# Side-chain chemistry at a nanobody interface with a plasmid stabilization protein

A surface that mixes exposed hydrocarbon with charged groups and open backbone poses a double problem: a binder must cover the nonpolar parts without stranding the polar ones away from water. The site considered here, formed by an N-terminal strand and neighbouring helices, belongs to a plasmid stabilization system protein from the Microgenomates group. All complex structures are computed, and effects on binding are inferred from those models rather than measured.

Target sequence: MRITPSTQFDEDLENLSKKDNILLKRVIKTLSLLGENPRHPSLRLHKLIVEGVHSVSVTMKVRIIFRIRNNEAILLRIGNHDEVY

Starting nanobody: EVQLLESGGGLVQAGDSLRLSCAASGRTSRIKGTGWFRQAPGKEREFVAAIDRYGLLTYYADSVKGRFTISRDNAKNTVYLQMNSLKPEDTAIYYCAALATYGMGLASRPSAYDYWGQGTQVTVSS

Predicted complex (target, then binder):
Amino acid sequence: MRITPSTQFDEDLENLSKKDNILLKRVIKTLSLLGENPRHPSLRLHKLIVEGVHSVSVTMKVRIIFRIRNNEAILLRIGNHDEVY
Amino acid sequence: EVQLLESGGGLVQAGDSLRLSCAASGRTSRIKGTGWFRQAPGKEREFVAAIDRYGLLTYYADSVKGRFTISRDNAKNTVYLQMNSLKPEDTAIYYCAALATYGMGLASRPSAYDYWGQGTQVTVSS
């Protein structure tokens, strides 16, 4: 499955991960796993109330929000707490 | 959109070193990862190495581990492939390619790459 970023996702990631290479590495590994095996248990995939929108976990606090269309995951947001949902 | 230009290829003897460069231009912010592939005559295009846009994760084909090193210089929008202990079997056209997507788990698959350079010839004589 292709993993396509939005402009907003790239801005979120840049802001969230300033000088945090550990978080960046976890994000890249999470997105690679999502592309290879979206049902992998470590992703903790959740369907959200908004149609076609899902989340996966990067850490206990950091999640990625994305939409699935035409066998592609479009990355919408990354961040922590309820405001990302 | 994104253009990739390889350089540094040439003719060398077995045991020599070469460094390939892949210079990116255009909309380089779209690049999420860069990979090197090679193709010898009559063979399929083969994965060599890949690096993410932040330089935090690298991947190597088993045939080049310990001999080749991929690196990047973000200030120059350039990815390097340092090739040491070259063998005649390394003779090929070397292509750089760029991912517009975050699927580094697919970095070994040519079909995952959105942009390609025109290639640079590497010839290793015995």

Numbering runs sequentially along each chain rather than following an antibody scheme. Every mutation is in the nanobody, and each variant is built on and compared with the working design, the best so far.

## 1. Thr101→Ser

Thr101, in CDR3, rests against target Ile3 and Thr4. The predicted call for Thr101→Ser is no difference. Serine keeps the Ile3 contact and touches target Arg2 in place of Thr4, suggesting that the threonine methyl contributes little. The starting design stands.

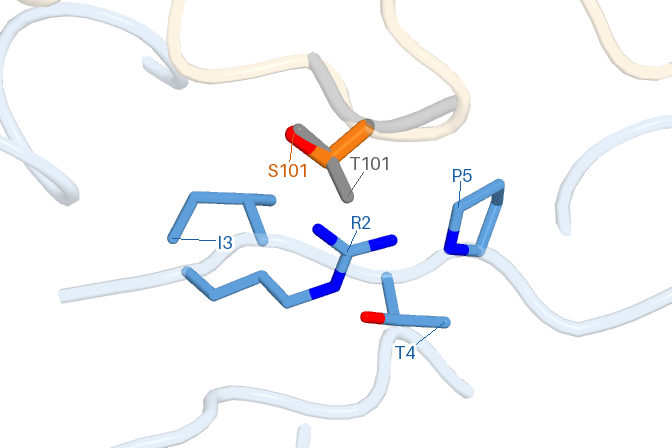
Thr101→Ser beside target Arg2, Ile3, Thr4 and Pro5, with the old side chain gray, the new one orange and target residues blue. Each close-up shows one of several predicted models, with close polar atoms joined by dashes; the discussion ignores those that don't recur across predictions.

## 2. Leu56→Asp

Leu56, in CDR2, lies against target Asn21, Leu24 and Lys25. The Leu56→Asp variant's affinity is estimated to be far lower than that of the working design. No reliable binding orientation emerges. Although Lys25 offers an opposite charge, stripping water from a carboxylate beside Leu24 probably costs too much. Leucine stays.

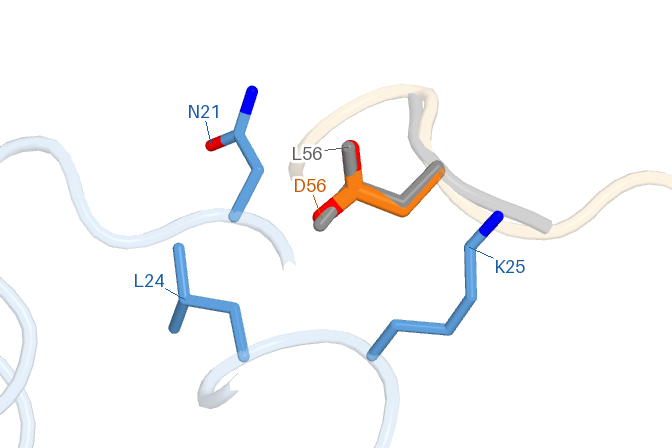
Leu56→Asp with target Asn21, Leu24 and Lys25.

## 3. Tyr54→Arg

The CDR2 residue Tyr54 covers target Leu24 and Ile28. Judged against the working design, Tyr54→Arg confers essentially no change in predicted binding. Arginine leaves Ile28 but still meets Leu24, forms a salt bridge with target Glu14, and hydrogen-bonds to target Ser17 and Asn21. These polar gains plausibly just offset the lost aromatic packing, and tyrosine is retained.

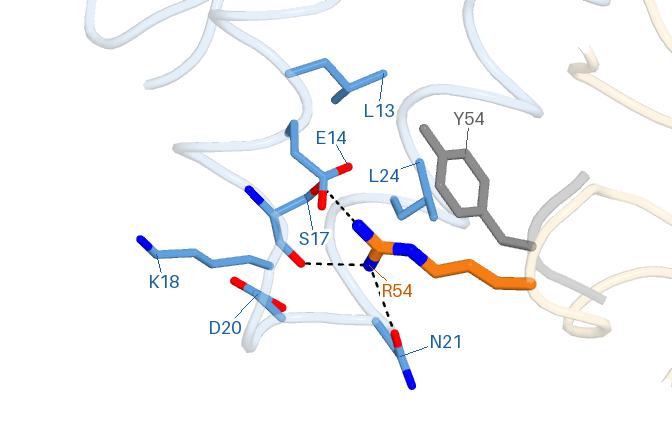
Tyr54→Arg among target residues including Glu14, Ser17, Asn21 and Leu24.

## 4. Asp52→Ile

Asp52, also in CDR2, sits against target Ile28. Modelled binding by the Asp52→Ile variant trails that of the working design by a wide margin. The complex cannot be placed with confidence, although isoleucine would seem a natural partner for Ile28. The contacts do not explain this; aspartate, which is kept, may help shape its own loop.

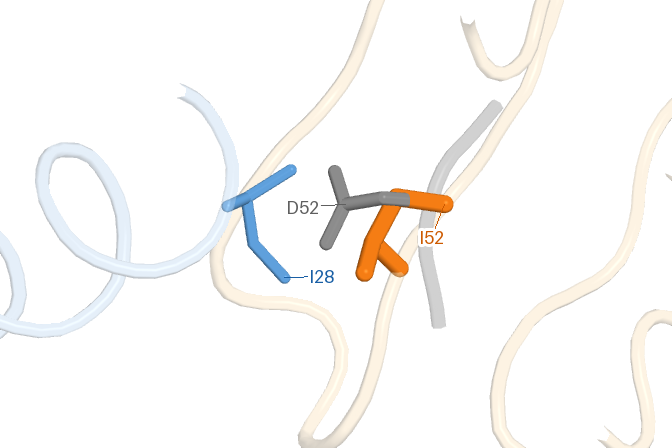
Asp52→Ile next to target Ile28.

## 5. Lys32→Asp/Asp114→Glu

Lys32 in CDR1 forms a salt bridge with target Asp10, and Asp114 in CDR3 forms another with target Arg2. The computed grip of the Lys32→Asp/Asp114→Glu variant loosens sharply. No dependable complex is found. Repulsion between the new aspartate and Asp10 is a likely cause, but the longer acid at 114 may share the responsibility. Neither mutation is adopted.

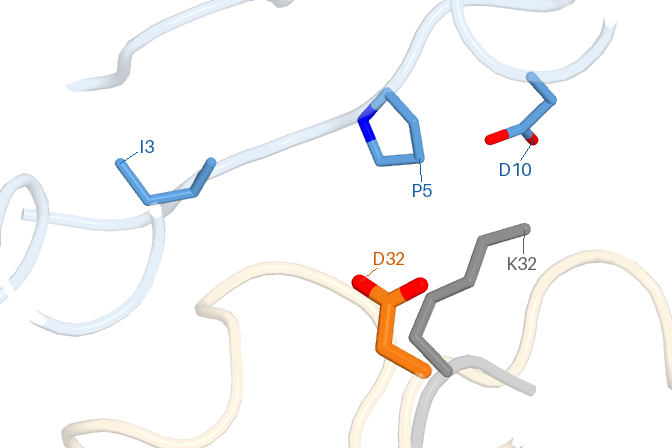
Lys32→Asp with target Ile3, Pro5 and Asp10.

## 6. Lys32→Met

Here the lysine paired with target Asp10 becomes an uncharged residue of similar length. For the Lys32→Met variant, predicted affinity holds steady. Methionine gives up the salt bridge and leans on target Pro5, while nanobody Thr101 trades its packing on target Ile3 for a hydrogen bond to that residue's backbone. The ion pair thus appears replaceable, so its loss alone is unlikely to explain variant 5. The working design retains lysine.

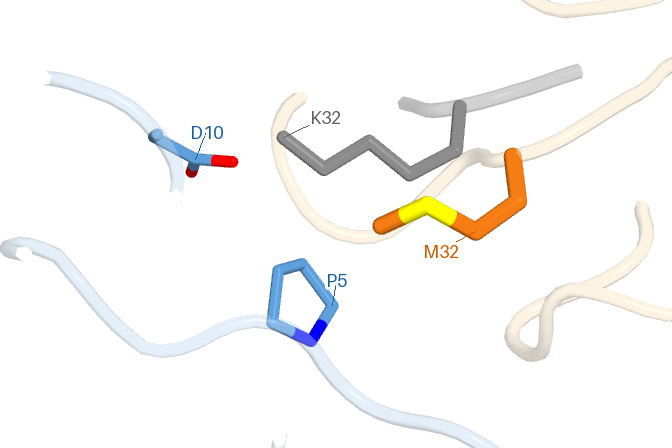
Lys32→Met near target Pro5 and Asp10.

## 7. Asp52→Ser/Met104→Val

Asp52 touches target Ile28, while Met104 in CDR3 makes a backbone hydrogen bond to target Ser32. The predicted call for Asp52→Ser/Met104→Val is much worse. The model settles on no credible arrangement. A need for aspartate at 52 would fit both this result and variant 4, though the valine's effect cannot be separated. Both mutations are discarded.

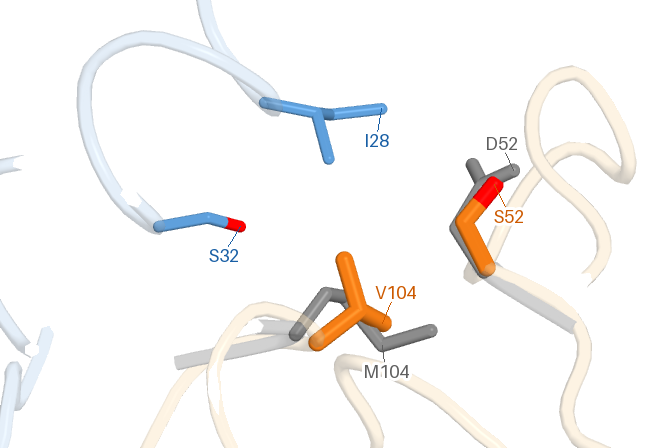
Asp52→Ser/Met104→Val with target Ile28 and Ser32.

## 8. Gly103→Asn/Met104→Ile

Gly103 only grazes target Ile3 and Ser32, and its neighbour Met104 hydrogen-bonds through its backbone to that serine. The Gly103→Asn/Met104→Ile variant's affinity is estimated to be far higher than that of the working design. Asn103 hydrogen-bonds to the backbone of target Met1 and Ile3 and packs against Ile3. Ile104 lacks the earlier hydrogen bond and merely brushes target Ile28 and Ser32. An amide is well suited to an exposed strand edge, which may explain the gain, but neither mutation is tested alone. The pair enters the working design.

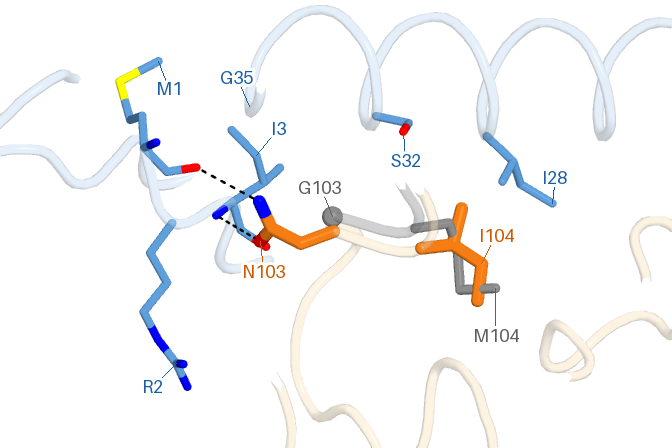
Gly103→Asn/Met104→Ile with target Met1, Arg2, Ile3, Ile28, Ser32 and Gly35.

## 9. Leu56→Ala

In the starting complex, Leu56 contacts target Asn21, Leu24 and Lys25. Judged against the working design, Leu56→Ala confers improved binding in the prediction. Alanine meets target Lys25 and Ile28, and nanobody Leu57 loses its contact with Lys25. A small nonpolar group may let CDR2 settle more comfortably on the helix, without the charge that aspartate introduced. Ala56 is carried forward.

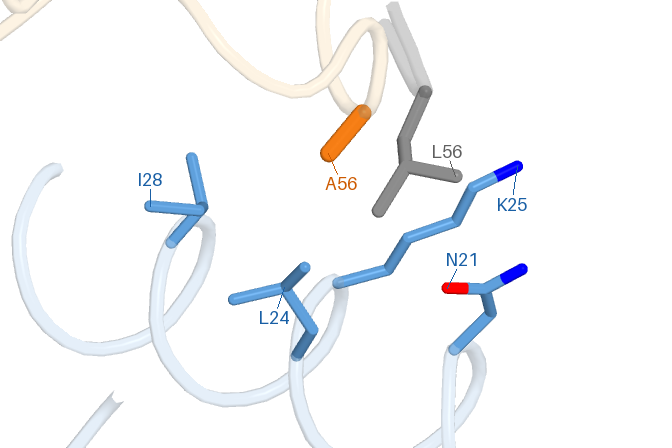
Leu56→Ala facing target Asn21, Leu24, Lys25 and Ile28.

## 10. Leu106→Gln

Leu106, in CDR3, makes only glancing contact with target Glu36. Modelled binding by the Leu106→Gln variant surpasses that of the working design. Glutamine lightly touches target Met1, Gly35 and Glu36, contacts too faint to account for the gain. A polar side chain may simply suit this rim better than leucine does. Gln106 joins the working design.

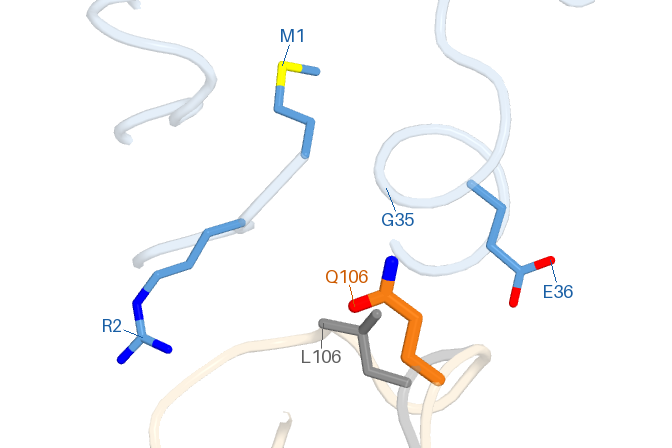
Leu106→Gln near target Met1, Arg2, Gly35 and Glu36.

## 11. Thr101→Ser/Ala112→Val

Thr101 now lies against target Arg2 and Ile3, while Ala112 in CDR3 has no persistent partner. The computed grip of the Thr101→Ser/Ala112→Val variant neither tightens nor loosens. Serine keeps only the Arg2 contact, and valine just reaches the same arginine. Both changes are probably too minor to matter, and neither is kept.

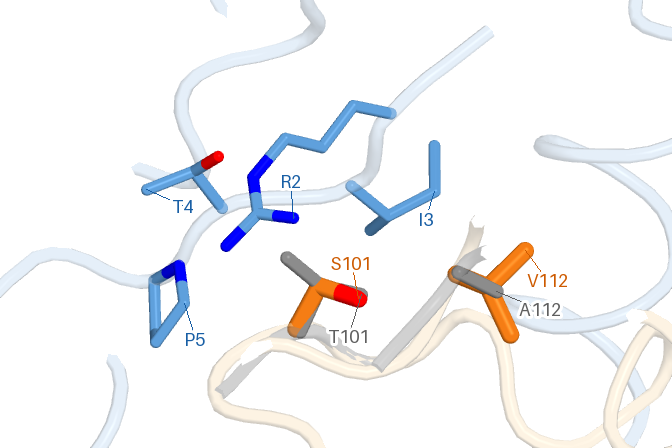
Thr101→Ser/Ala112→Val beside target Arg2, Ile3, Thr4 and Pro5.

## 12. Tyr102→Thr

Tyr102, in CDR3, nests among target Ile3, Pro5, Phe9, Ile28, Leu31 and Leu75. It also hydrogen-bonds to target Asp10 and pairs backbone to backbone with Ile3. For the Tyr102→Thr variant, predicted affinity declines steeply. No trustworthy complex results. Threonine has a hydroxyl but is presumably too short to fill the hydrophobic pocket or reach Asp10. Tyrosine remains.

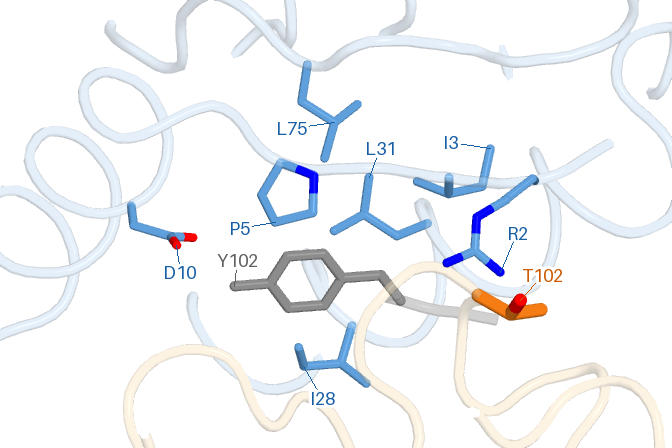
Tyr102→Thr amid target residues including Ile3, Pro5, Asp10, Ile28, Leu31 and Leu75.

## 13. Arg30→Ser/Thr101→Ser

Arg30, in CDR1, makes no lasting contact with the target, whereas Thr101 touches its Arg2 and Ile3. The predicted call for Arg30→Ser/Thr101→Ser is no difference. Ser30 likewise finds no partner, Ser101 touches Arg2 alone, and nanobody Lys32 gains contact with target Pro5. Position 30 seems to lie outside the interface. The working design is unchanged.

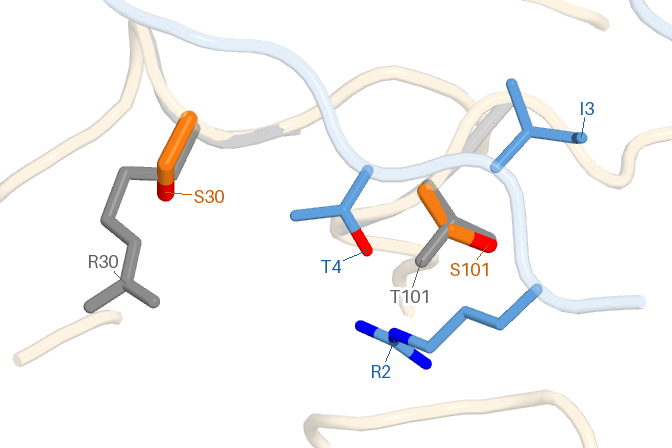
Arg30→Ser/Thr101→Ser, with target Arg2, Ile3 and Thr4.

## 14. Thr101→Ser

The threonine resting on target Arg2 and Ile3 is now replaced alone in the current working design. The Thr101→Ser variant's affinity is estimated to be close to that of its parent. The Ile3 contact again disappears as nanobody Lys32 meets target Pro5. As in variant 1, the methyl appears dispensable, but removing it offers no advantage, so threonine stays.

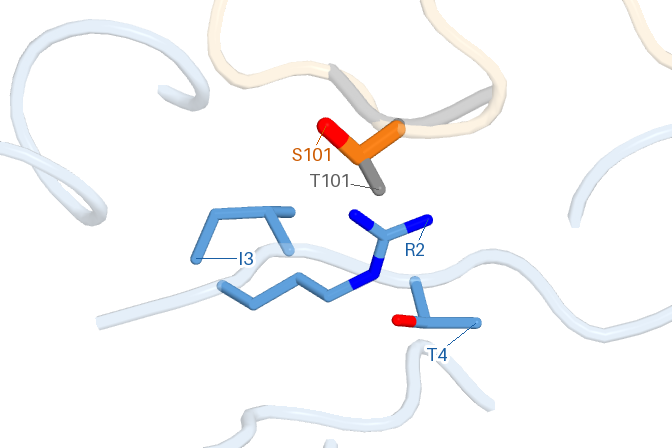
Thr101→Ser alongside target Arg2, Ile3 and Thr4.

## 15. Tyr102→Val

Valine replaces the ring that occupies the pocket between target Ile3 and Leu31 and bonds to target Asp10. Judged against the working design, Tyr102→Val confers greatly diminished binding in the prediction. The nanobody's placement becomes uncertain. Since polar threonine and nonpolar valine fare alike, the site probably needs size and reach, although the roles of ring and hydroxyl remain unseparated. The mutation is set aside.

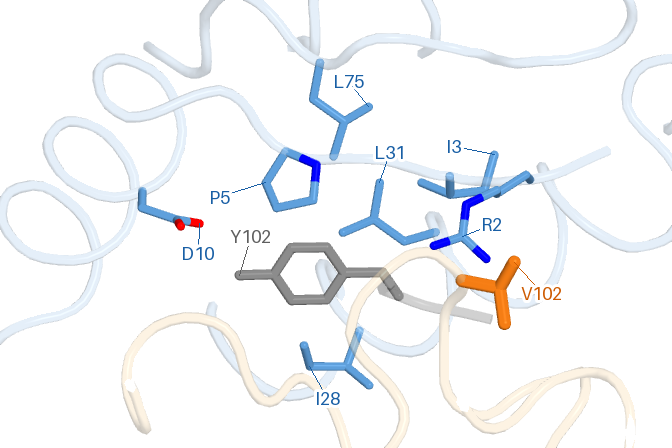
Tyr102→Val amid target residues including Ile3, Pro5, Asp10, Ile28, Leu31 and Leu75.

## 16. Thr101→Ser/Pro110→Glu

Thr101 contacts target Arg2 and Ile3, and Pro110 in CDR3 has no stable contact. Modelled binding by the Thr101→Ser/Pro110→Glu variant resembles that of the working design. Ser101 retains Arg2, and nanobody Lys32 picks up target Pro5, just as with the serine alone. Glu110 engages nothing consistently, which likely explains why its charge is tolerated. Neither mutation is taken up.

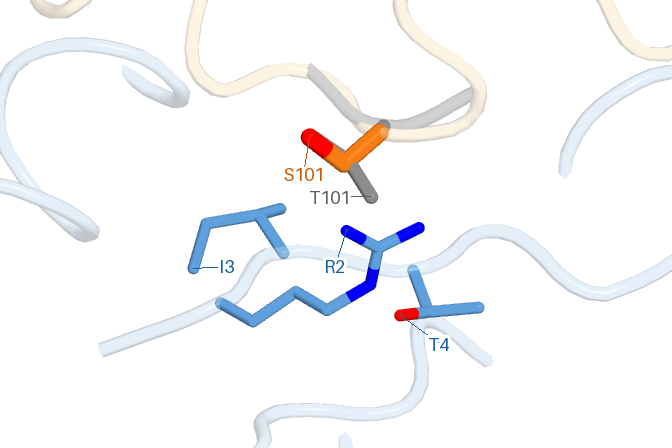
Thr101→Ser in front of target Arg2, Ile3 and Thr4.

## The final design and what the target favors

The best design overall is variant 10, which carries Leu56→Ala/Gly103→Asn/Met104→Ile/Leu106→Gln. Its interface is modelled with confidence, and its predicted binding is far better than that of the starting nanobody.

Final sequence: EVQLLESGGGLVQAGDSLRLSCAASGRTSRIKGTGWFRQAPGKEREFVAAIDRYGALTYYADSVKGRFTISRDNAKNTVYLQMNSLKPEDTAIYYCAALATYNIGQASRPSAYDYWGQGTQVTVSS

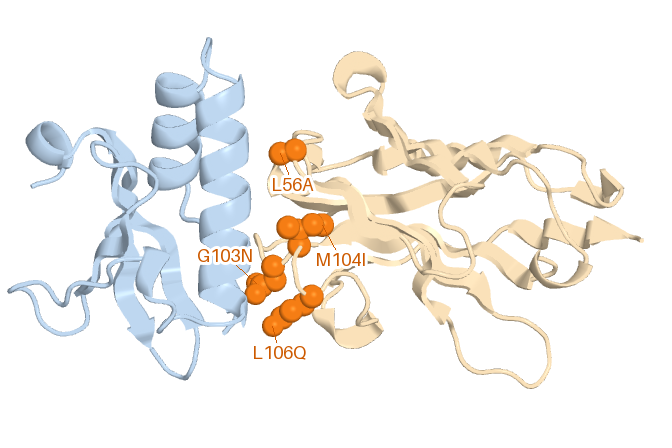
The final complex, with the target pale blue, the nanobody pale orange and side chains that differ from the start as orange spheres.

The predictions favor an interface centred on CDR3. Nanobody Tyr102 fills the hydrophobic pocket and bonds to target Asp10, while Asn103, introduced together with Ile104, engages the backbone of target Met1 and Ile3. The backbone of nanobody Gly105 bonds to target Ser32, and polar glutamine is preferred to leucine at position 106.

Over the helix bearing target Ile28, the models favor aspartate at nanobody position 52 and a small nonpolar residue at 56, with either tyrosine or arginine at 54. Salt bridges from nanobody Lys32 and Asp114 to target Asp10 and Arg2 persist, although methionine can replace the lysine. Positions 30, 101, 110 and 112 accept the substitutions tried without benefit. The predictions argue against a small residue at 102, an acid at 56, isoleucine at 52 and, less certainly, serine at 52 or an acid at 32 facing target Asp10.